Biochemist: What is the target, and where does the antibody sit on it?

Structural biologist: It is a bacterial protein with an HxlR-type helix-turn-helix domain. The site spans helical surface and neighbouring loops and strands. All structures and outcomes here come from computer prediction, and none has been checked by experiment.

Biochemist: The target sequence is: MAVFDLLGRKWNMRILWELHKTSLSFRALQQSCDGMSPSVLNTRIKQLTDAKLVISSPEGYKLTALGTSLMETLDPLRDWSAQWKEQLSK

The starting antibody Fv, numbered sequentially along each chain, is: VH: QVQLVQSGAEVKKPGASVKVSCKASGYSFKYHDMHWVRQAPGQGLEWMGYIIPKLDKTEYNQKFKDRVTMTRDTSTSTVYMELSSLRSEDTAVYYCAREGPKGEGFDYWGQGTLVTVSS VL: DVVMTQSPLSLPVTLGQPASISCRSSQSLTLKDGDSFFHWFQQRPGQSPRRLIYKGSNRDSGVPDRFSGSGSGTDFTLKISRVEAEDVGVYYCSQDLKVPFTFGGGTKVEIK

The two are predicted to dock like this:
């Protein structure tokens, strides 16, 4: 339940997904997340850092090893979601 | 040993354009965002906008929106700022300034480029 | 636009004495978690600006410990505990919370 509460909050899954693709600066993450406010982004990054899923580096924010493992664990759900989306368009 | 080296001073006539370059070295160029800040003689600092080299995205101060263009060349680690329709009040020193990845202000500045606009 | 108002505009000081510079913003720059999108810069005569203090109170690398920043919300202060000759220059506050990012008008510190 704890991980589902964290991932279910607006923006958290989006932030993790963007950082799974590549590391991003604060400004780059804002723009990748549809111009999210600095207040919301700052709060979400703190939550994800406290959960040990995100860390800052000289190259910006990136996933920790634990964060990368979580996103990889979610790959089957992504496959399922693609199939589900195809069914909805029928 | 982060360095930001800007192109040399320019003298322009009203109505012309100027393109100032800022070559970066000593860090991973595409992971840090670059801002442009200008300073008219004897005056304070005025923020013009920034470019995100990794995304090739910009945000401009609305004051300059229709006259400023910021670009980058990742192969040469260089950012550019072009200001068009120059006027005498555009006479200023133009600085490139690097933003740290956590949005902690401008940690490194170029040496400045004087642009003089006179008839 | 967030207006940044510095005081004083000119600050003549005696070597070895303390100096204090105030900056007030037209909107709060401090988020709920206590982080402030507020910074101090120093511009020595004939030089580019240099970051002194970031996020309200964090001293940048290589900045002497006689410099300190404090404040939150709309009121921020830069203090120099003992002014030295190399501290002559103009000091600017800035905010990077809301576009357009803005600077204070500057405070000129000079030795009298």
């Amino acid at each position: 339940m704890a991980v589902f509460d964290l991932l279910g909050r607006k923006w958290n899954m989006r932030i993790l997904w963007e950082l799974h693709k590549t590391s991003l600066s604060f400004r780059a993450l804002q723009q990748s997340c549809d111009g999210m406010s600095p207040s919301v982004l700052n709060t979400r990054i703190k939550q994800l850092t406290d959960a040990k899923l995100v860390i800052s580096s000289p190259e910006g924010y990136k996933l920790t090893a634990l964060g990368t493992s979580l996103m990889e664990t979610l790959d089957p759900l992504r496959d399922w979601s693609a199939q589900w989306k195809e069914q909805l368009s029928k | 040993q982060v360095q930001l080296v800007q192109s040399g001073a320019e003298v322009k006539k009203p109505g012309a354009s100027v393109k100032v370059s800022c070559k970066a070295s000593g860090y991973s160029f595409k992971y840090h965002d670059m801002h442009w800040v200008r300073q008219a003689p004897g005056q304070g600092l005025e923020w013009m906008g920034y470019i995100i080299p990794k995304l090739d995205k910009t945000e401009y101060n609305q004051k300059f929106k229709d006259r400023v263009t910021m670009t980058r060349d990742t192969s040469t680690s260089t950012v550019y700022m072009e200001l068009s329709s120059l006027r005498s009040e555009d006479t200023a020193v133009y600085y490139c300034a690097r933003e740290g990845p956590k949005g902690e202000g401008f940690d490194y500045w170029g040496q400045g480029t004087l642009v003089t606009v006179s008839s | 636009d967030v207006v940044m108002t510095q005081s004083p505009l000119s600050l003549p000081v005696t070597l070895g004495q303390p100096a204090s510079i105030s900056c007030r913003s037209s909107q709060s720059l401090t988020l709920k978690d206590g982080d402030s999108f507020f910074h101090w810069f120093q511009q020595r005569p004939g030089q580019s600006p240099r970051r002194l203090i970031y996020k309200g109170s964090n001293r940048d690398s290589g900045v002497p410990d006689r410099f300190s920043g404090s404040g939150s919300g709309t009121d921020f202060t830069l203090k120099i505990s003992r002014v030295e000759a190399e501290d002559v220059g103009v000091y600017y506050c800035s905010q990077d919370l809301k576009v357009p990012f803005t600077f204070g008008g500057g405070t000129k510190v000079e030795i009298k």

How do they meet?

Structural biologist: Target R27 forms salt bridges with heavy-chain E99 and light-chain D96. Heavy-chain CDR-H2 covers target A28 and Q31, while CDR-H3 runs past F26 toward Y61. Light-chain CDR-L1 lies against target S39 and N42.

Biochemist: The first round changes heavy-chain K to P at position 102, in CDR-H3. What happens?

Structural biologist: The modelled interface deteriorates sharply. Lysine rests against target S56 and Y61, proline against F26 and Y61. Neighbouring heavy-chain P101 loses its backbone hydrogen bond to target F26, so a second proline probably distorts the loop. New light-chain salt bridges to target K46 do not compensate.

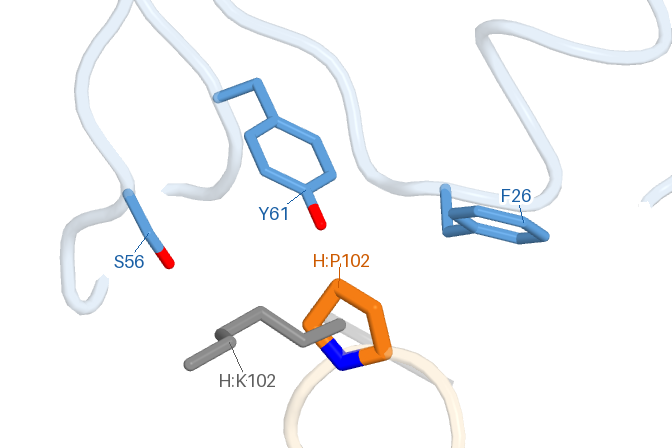
Heavy-chain K to P at position 102, with the old side chain gray, the new one orange, and target F26, S56 and Y61 blue. Only one of the repeated predictions is pictured each time, with dashes for its possible hydrogen bonds; the discussion ignores those that don't recur across predictions.

Biochemist: And heavy-chain K to Q at position 102?

Structural biologist: That is predicted to be neutral. Glutamine keeps both of lysine's contacts and adds a hydrogen bond to the backbone of target S57, so the positive charge seems dispensable. The starting design remains the parent sequence.

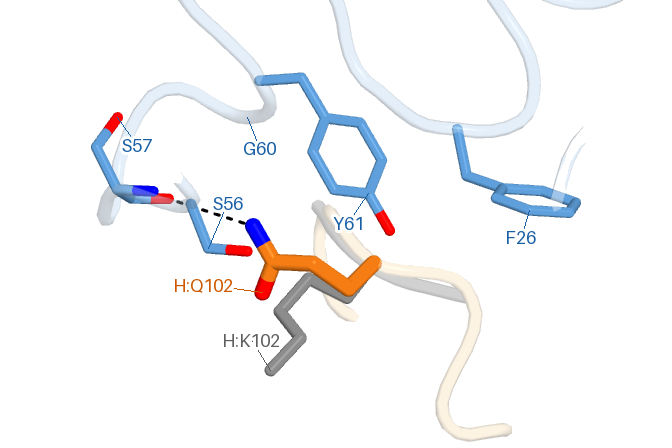
Heavy-chain K to Q at position 102, near target S56, S57 and Y61.

Biochemist: Next come heavy-chain D to H at position 33 and Y to M at position 50, with light-chain L to F at position 97.

Structural biologist: The predicted effect is strongly negative, and the variant cannot be placed reliably. In the parent sequence, heavy-chain D33 and Y50 hydrogen-bond to target S25 and Q31, and light-chain L97 meets P38. Losing those bonds could matter, but no mutation is isolated.

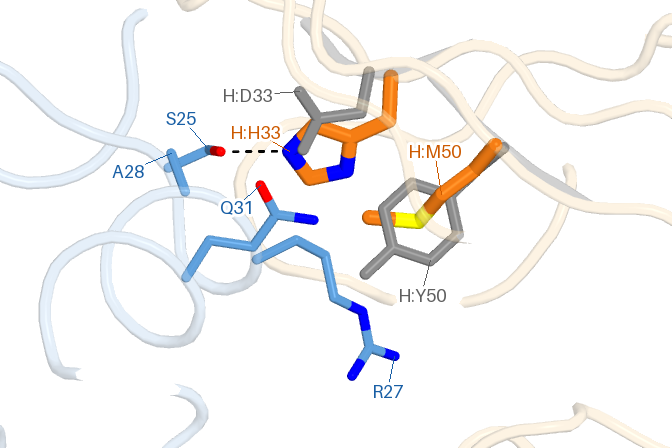
Heavy-chain D to H at position 33 and Y to M at position 50, near target S25, R27 and Q31.

Biochemist: What about heavy-chain G to A at position 103?

Structural biologist: The modelled interface improves. Glycine only grazes target F26, whereas alanine's methyl group sits against it, plausibly filling a small hydrophobic gap. Although heavy-chain K102 loses contact with target Y61, this variant becomes the parent sequence.

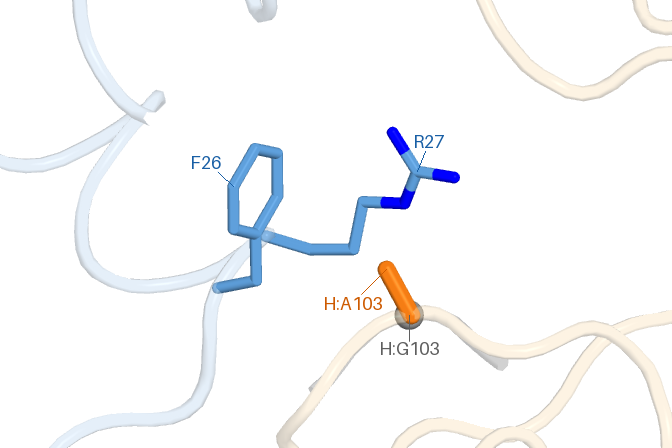
Heavy-chain G to A at position 103, beside target F26 and R27.

Biochemist: Now heavy-chain I to L at position 52 and K to G at position 102, plus light-chain D to N at position 33?

Structural biologist: Together they are predicted to be harmful. Leucine retains the contacts with target R27, A28 and Q31. Asparagine keeps the hydrogen bond to target N42 but leaves K46, and glycine gives up S56. Lost side-chain contact may explain it, though the blame cannot be assigned.

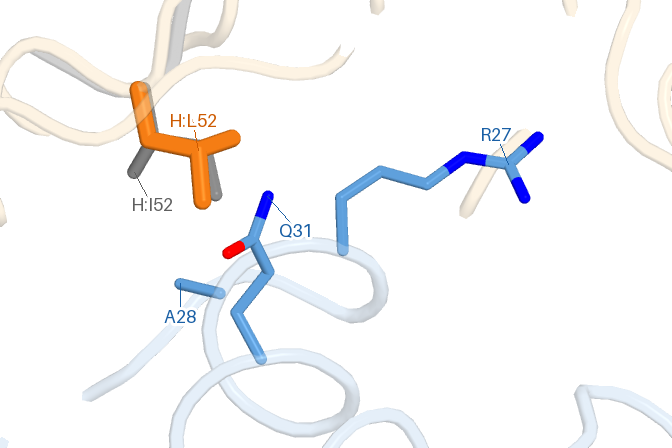
Heavy-chain I to L at position 52, with target R27, A28 and Q31.

Biochemist: Suppose we take heavy-chain Y to S at position 31 and A to G at position 103, with light-chain F to Y at position 37.

Structural biologist: The predicted effect is negative. Serine still meets target E59, but glycine surrenders the methyl contact with F26. Tyrosine keeps target F26 and P38 but not N42, which also loses its hydrogen bond from light-chain D35. Undoing the helpful alanine probably contributes, perhaps alongside the other mutations.

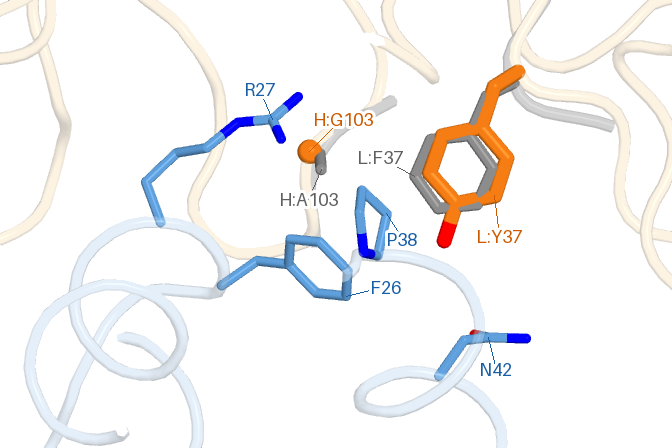
Light-chain F to Y at position 37 and heavy-chain A to G at position 103, near target F26, P38 and N42.

Biochemist: How does heavy-chain P to L at position 101 fare?

Structural biologist: It is predicted to be harmless, without a gain, so proline stays. Leucine trades target S25 for P58 and keeps G60. The hydrogen bond to target F26 survives, since it joins backbone to backbone and needs no particular side chain.

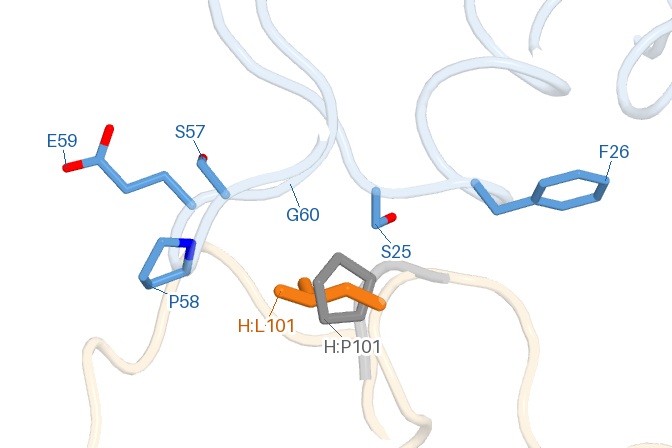
Heavy-chain P to L at position 101, among target S25, F26, P58 and G60.

Biochemist: Then heavy-chain E to R at position 99, with light-chain L to F at position 97 and F to L at position 101?

Structural biologist: That combination is predicted to be highly deleterious, and no trustworthy arrangement emerges. Glutamate's salt bridge partner, target R27, would now face another positive charge. Repulsion is a likely cause, but the light-chain mutations also alter side chains that contact target P38 and R27.

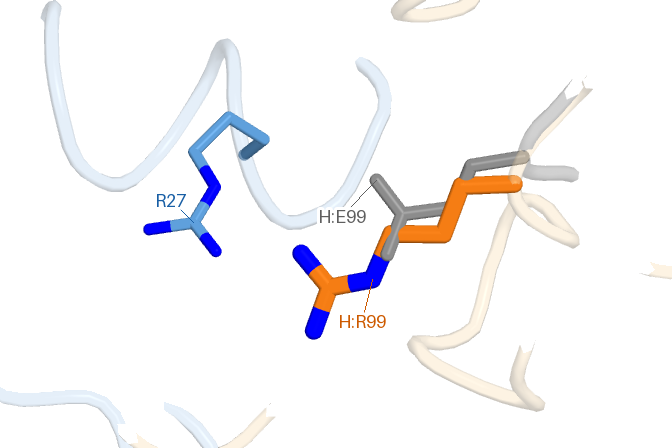
Heavy-chain E to R at position 99, with target R27.

Biochemist: What does heavy-chain D to V at position 33 do by itself?

Structural biologist: The modelled interface deteriorates. Valine touches target R27 but cannot replace aspartate's hydrogen bond to S25, and a few contacts elsewhere disappear. That suggests this CDR-H1 position needs a hydrogen-bonding partner for the serine hydroxyl.

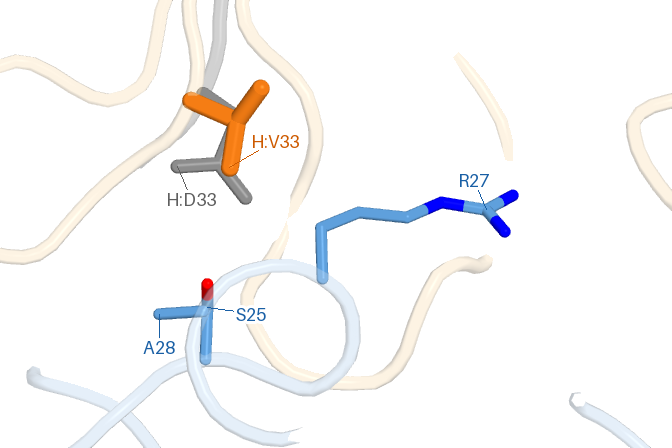
Heavy-chain D to V at position 33, near target S25, R27 and A28.

Biochemist: Consider heavy-chain I to Y at position 52, E to I at position 99 and A to L at position 103.

Structural biologist: The predicted effect is heavily negative. Isoleucine forfeits the salt bridge to target R27, and tyrosine keeps only A28 and Q31. Leucine reaches target F26 and R27, but heavy-chain D33 loses its bond to S25. Added hydrophobic bulk seems a poor substitute for these polar interactions.

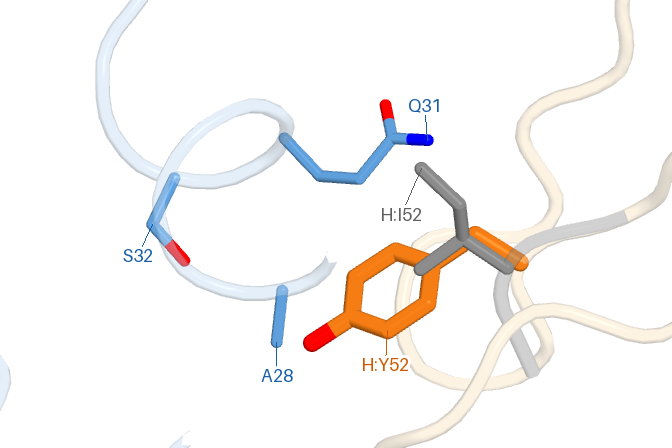
Heavy-chain I to Y at position 52, near target A28, Q31 and S32, with the old binder laid onto the new pose.

Biochemist: And light-chain F to W at position 101, in CDR-L3?

Structural biologist: This mutation is predicted to be neutral and is not kept. Both rings lie against target R27. An aromatic face suits arginine's flat, charged group, and the larger ring brings no evident advantage.

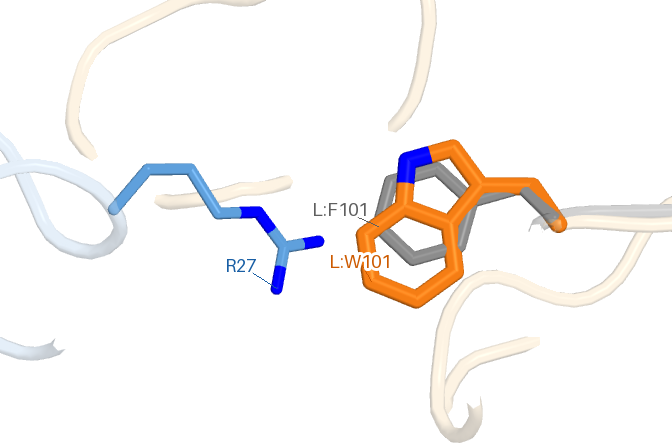
Light-chain F to W at position 101, beside target R27.

Biochemist: What follows from heavy-chain I to K at position 52, with light-chain D to N at position 35 and F to P at position 37?

Structural biologist: They are predicted to be very harmful, leaving the binding geometry uncertain. Lysine would put positive charge near target R27, proline removes a ring that meets F26, P38 and N42, and asparagine alters a hydrogen-bond partner of N42. Their individual effects remain unknown.

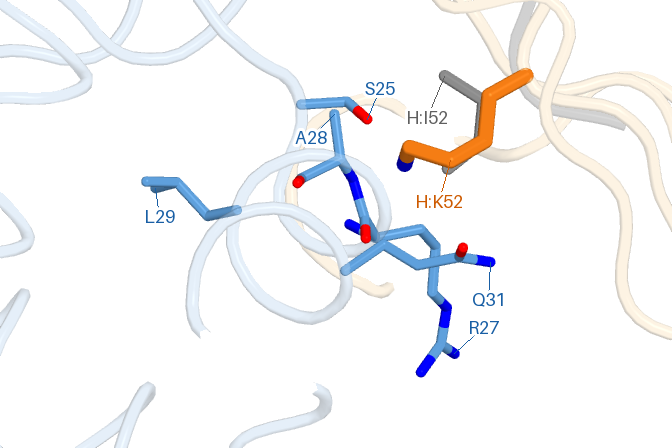
Heavy-chain I to K at position 52, near target R27, A28 and Q31, with the variant laid onto the earlier design's pose.

Biochemist: What about light-chain D to T at position 35 alone?

Structural biologist: The modelled interface is essentially unchanged, and aspartate stays. Threonine hardly reaches target N42, so the hydrogen bond is lost. That bond apparently contributes little.

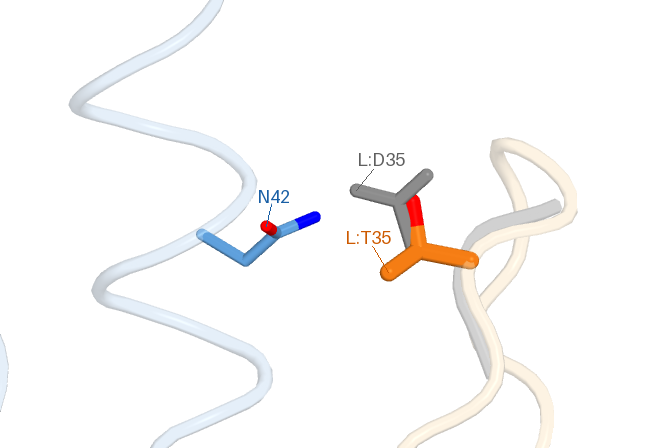
Light-chain D to T at position 35, with target N42.

Biochemist: And heavy-chain K to L at position 57, in CDR-H2?

Structural biologist: It is predicted to be deleterious. Lysine lies along target Q31, which the shorter leucine only brushes. Reach or polarity may matter, though so small a contact change explains little.

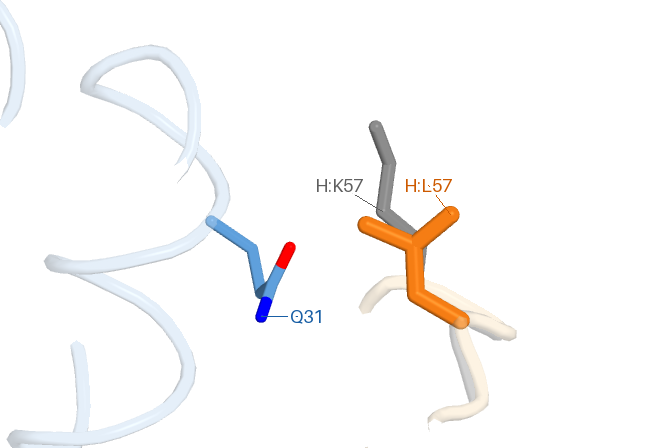
Heavy-chain K to L at position 57, with target Q31.

Biochemist: The next round combines heavy-chain I to P at position 52 with light-chain L to F at position 97 and F to H at position 101.

Structural biologist: The modelled interface deteriorates. Phenylalanine preserves the contact with target P38, but proline loses R27 and histidine scarcely meets it. Two light-chain contacts with target N42 also vanish. Thinner packing around the arginine is one plausible reason.

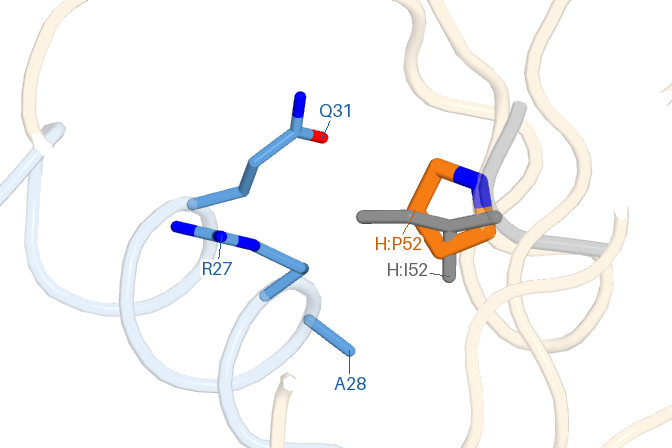
Heavy-chain I to P at position 52, near target R27, A28 and Q31.

Biochemist: How about heavy-chain K to I at position 54, P to L at position 101 and K to F at position 102?

Structural biologist: The set is predicted to be beneficial and becomes the parent sequence. Isoleucine still touches target T22, without lysine's hydrogen bonds to T22 and S23. Leucine covers target P58, E59 and G60, while phenylalanine extends beyond S56 to G60 and Y61, plausibly burying more surface. At target Q31, a hydrogen bond from heavy-chain E59 appears as the heavy-chain K57 contact goes.

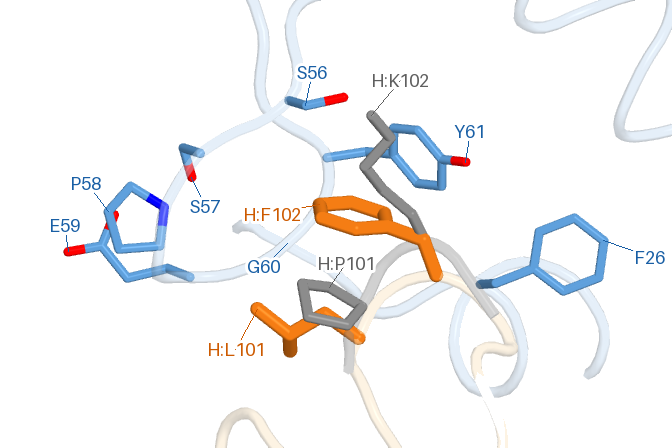
Heavy-chain P to L at position 101 and K to F at position 102, near target F26, S56, P58, G60 and Y61.

Biochemist: What if we reverse one, heavy-chain L to P at position 101?

Structural biologist: The reversal is predicted to be harmless, and the parent sequence keeps leucine. Proline exchanges target P58 and E59 for S25, retaining the backbone bond to F26. The preceding gain therefore probably comes from heavy-chain I54, F102 or both.

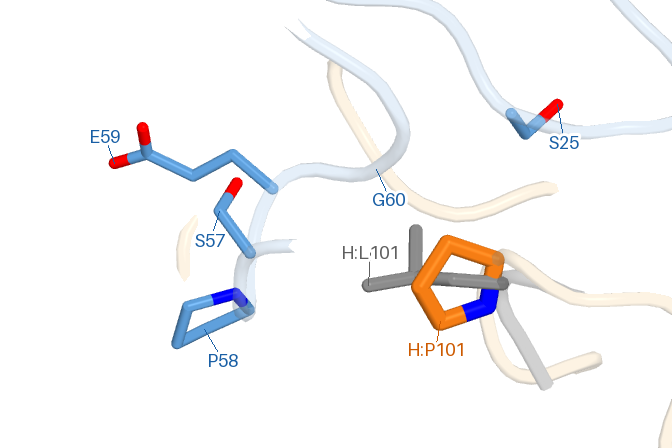
Heavy-chain L to P at position 101, near target S25, P58, E59 and G60.

Biochemist: And light-chain L to N at position 31?

Structural biologist: That is predicted to be neutral, so leucine stays. Asparagine keeps target S39 but loses N42, while light-chain D33 gains a hydrogen bond to target T43. This spot seems to accept either polar or hydrophobic character.

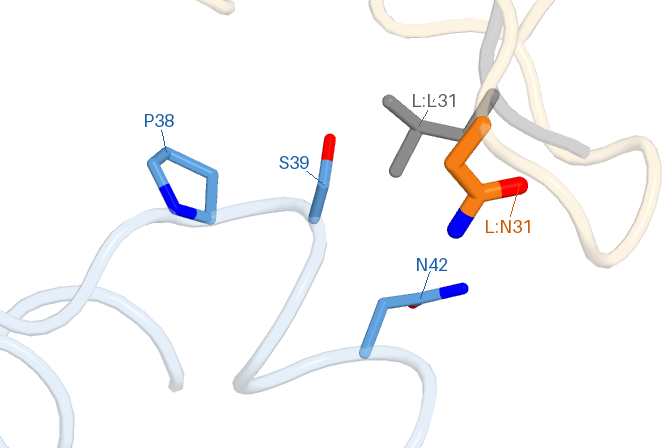
Light-chain L to N at position 31, near target P38, S39 and N42.

Biochemist: Which design comes out best overall?

Structural biologist: The one with heavy-chain I54, L101, F102 and A103 and the original light chain. Its modelled interface is confidently placed and greatly improved over the start. Its sequence is: VH: QVQLVQSGAEVKKPGASVKVSCKASGYSFKYHDMHWVRQAPGQGLEWMGYIIPILDKTEYNQKFKDRVTMTRDTSTSTVYMELSSLRSEDTAVYYCAREGLFAEGFDYWGQGTLVTVSS VL: DVVMTQSPLSLPVTLGQPASISCRSSQSLTLKDGDSFFHWFQQRPGQSPRRLIYKGSNRDSGVPDRFSGSGSGTDFTLKISRVEAEDVGVYYCSQDLKVPFTFGGGTKVEIK

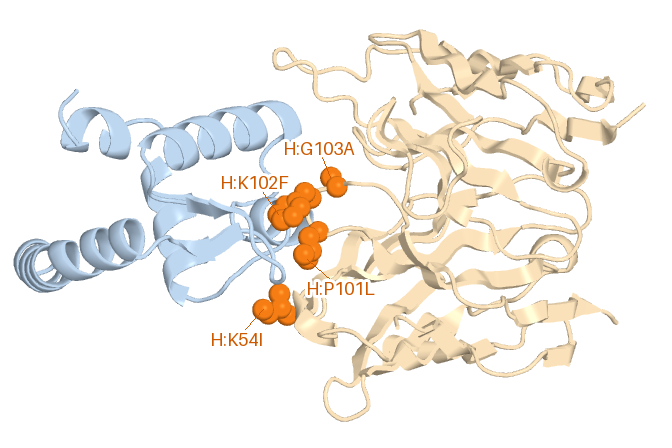
The final complex, with the target pale blue, the binder pale orange, and side chains that differ from the start as orange spheres.

Biochemist: So what does this target want from a binder?

Structural biologist: The predictions favor surrounding target R27 with acids, heavy-chain E99 and light-chain D96, and aromatic rings, heavy-chain Y50 and light-chain F101 or W101. They favor keeping heavy-chain D33 for target S25, and heavy-chain I52 and K57 near A28 and Q31. Target F26 suits a methyl group at heavy-chain position 103 and a backbone hydrogen bond from position 101, whether proline or leucine. Heavy-chain F102 against target Y61 and I54 against T22 are favored as a pair, while light-chain positions 31 and 35 tolerate the substitutions tried.

The predictions disfavor heavy-chain proline at position 102, valine at 33 and leucine at 57. Removing the heavy-chain E99 salt bridge or placing positive charge beside target R27 also looks unfavorable, although that evidence comes only from combined mutations.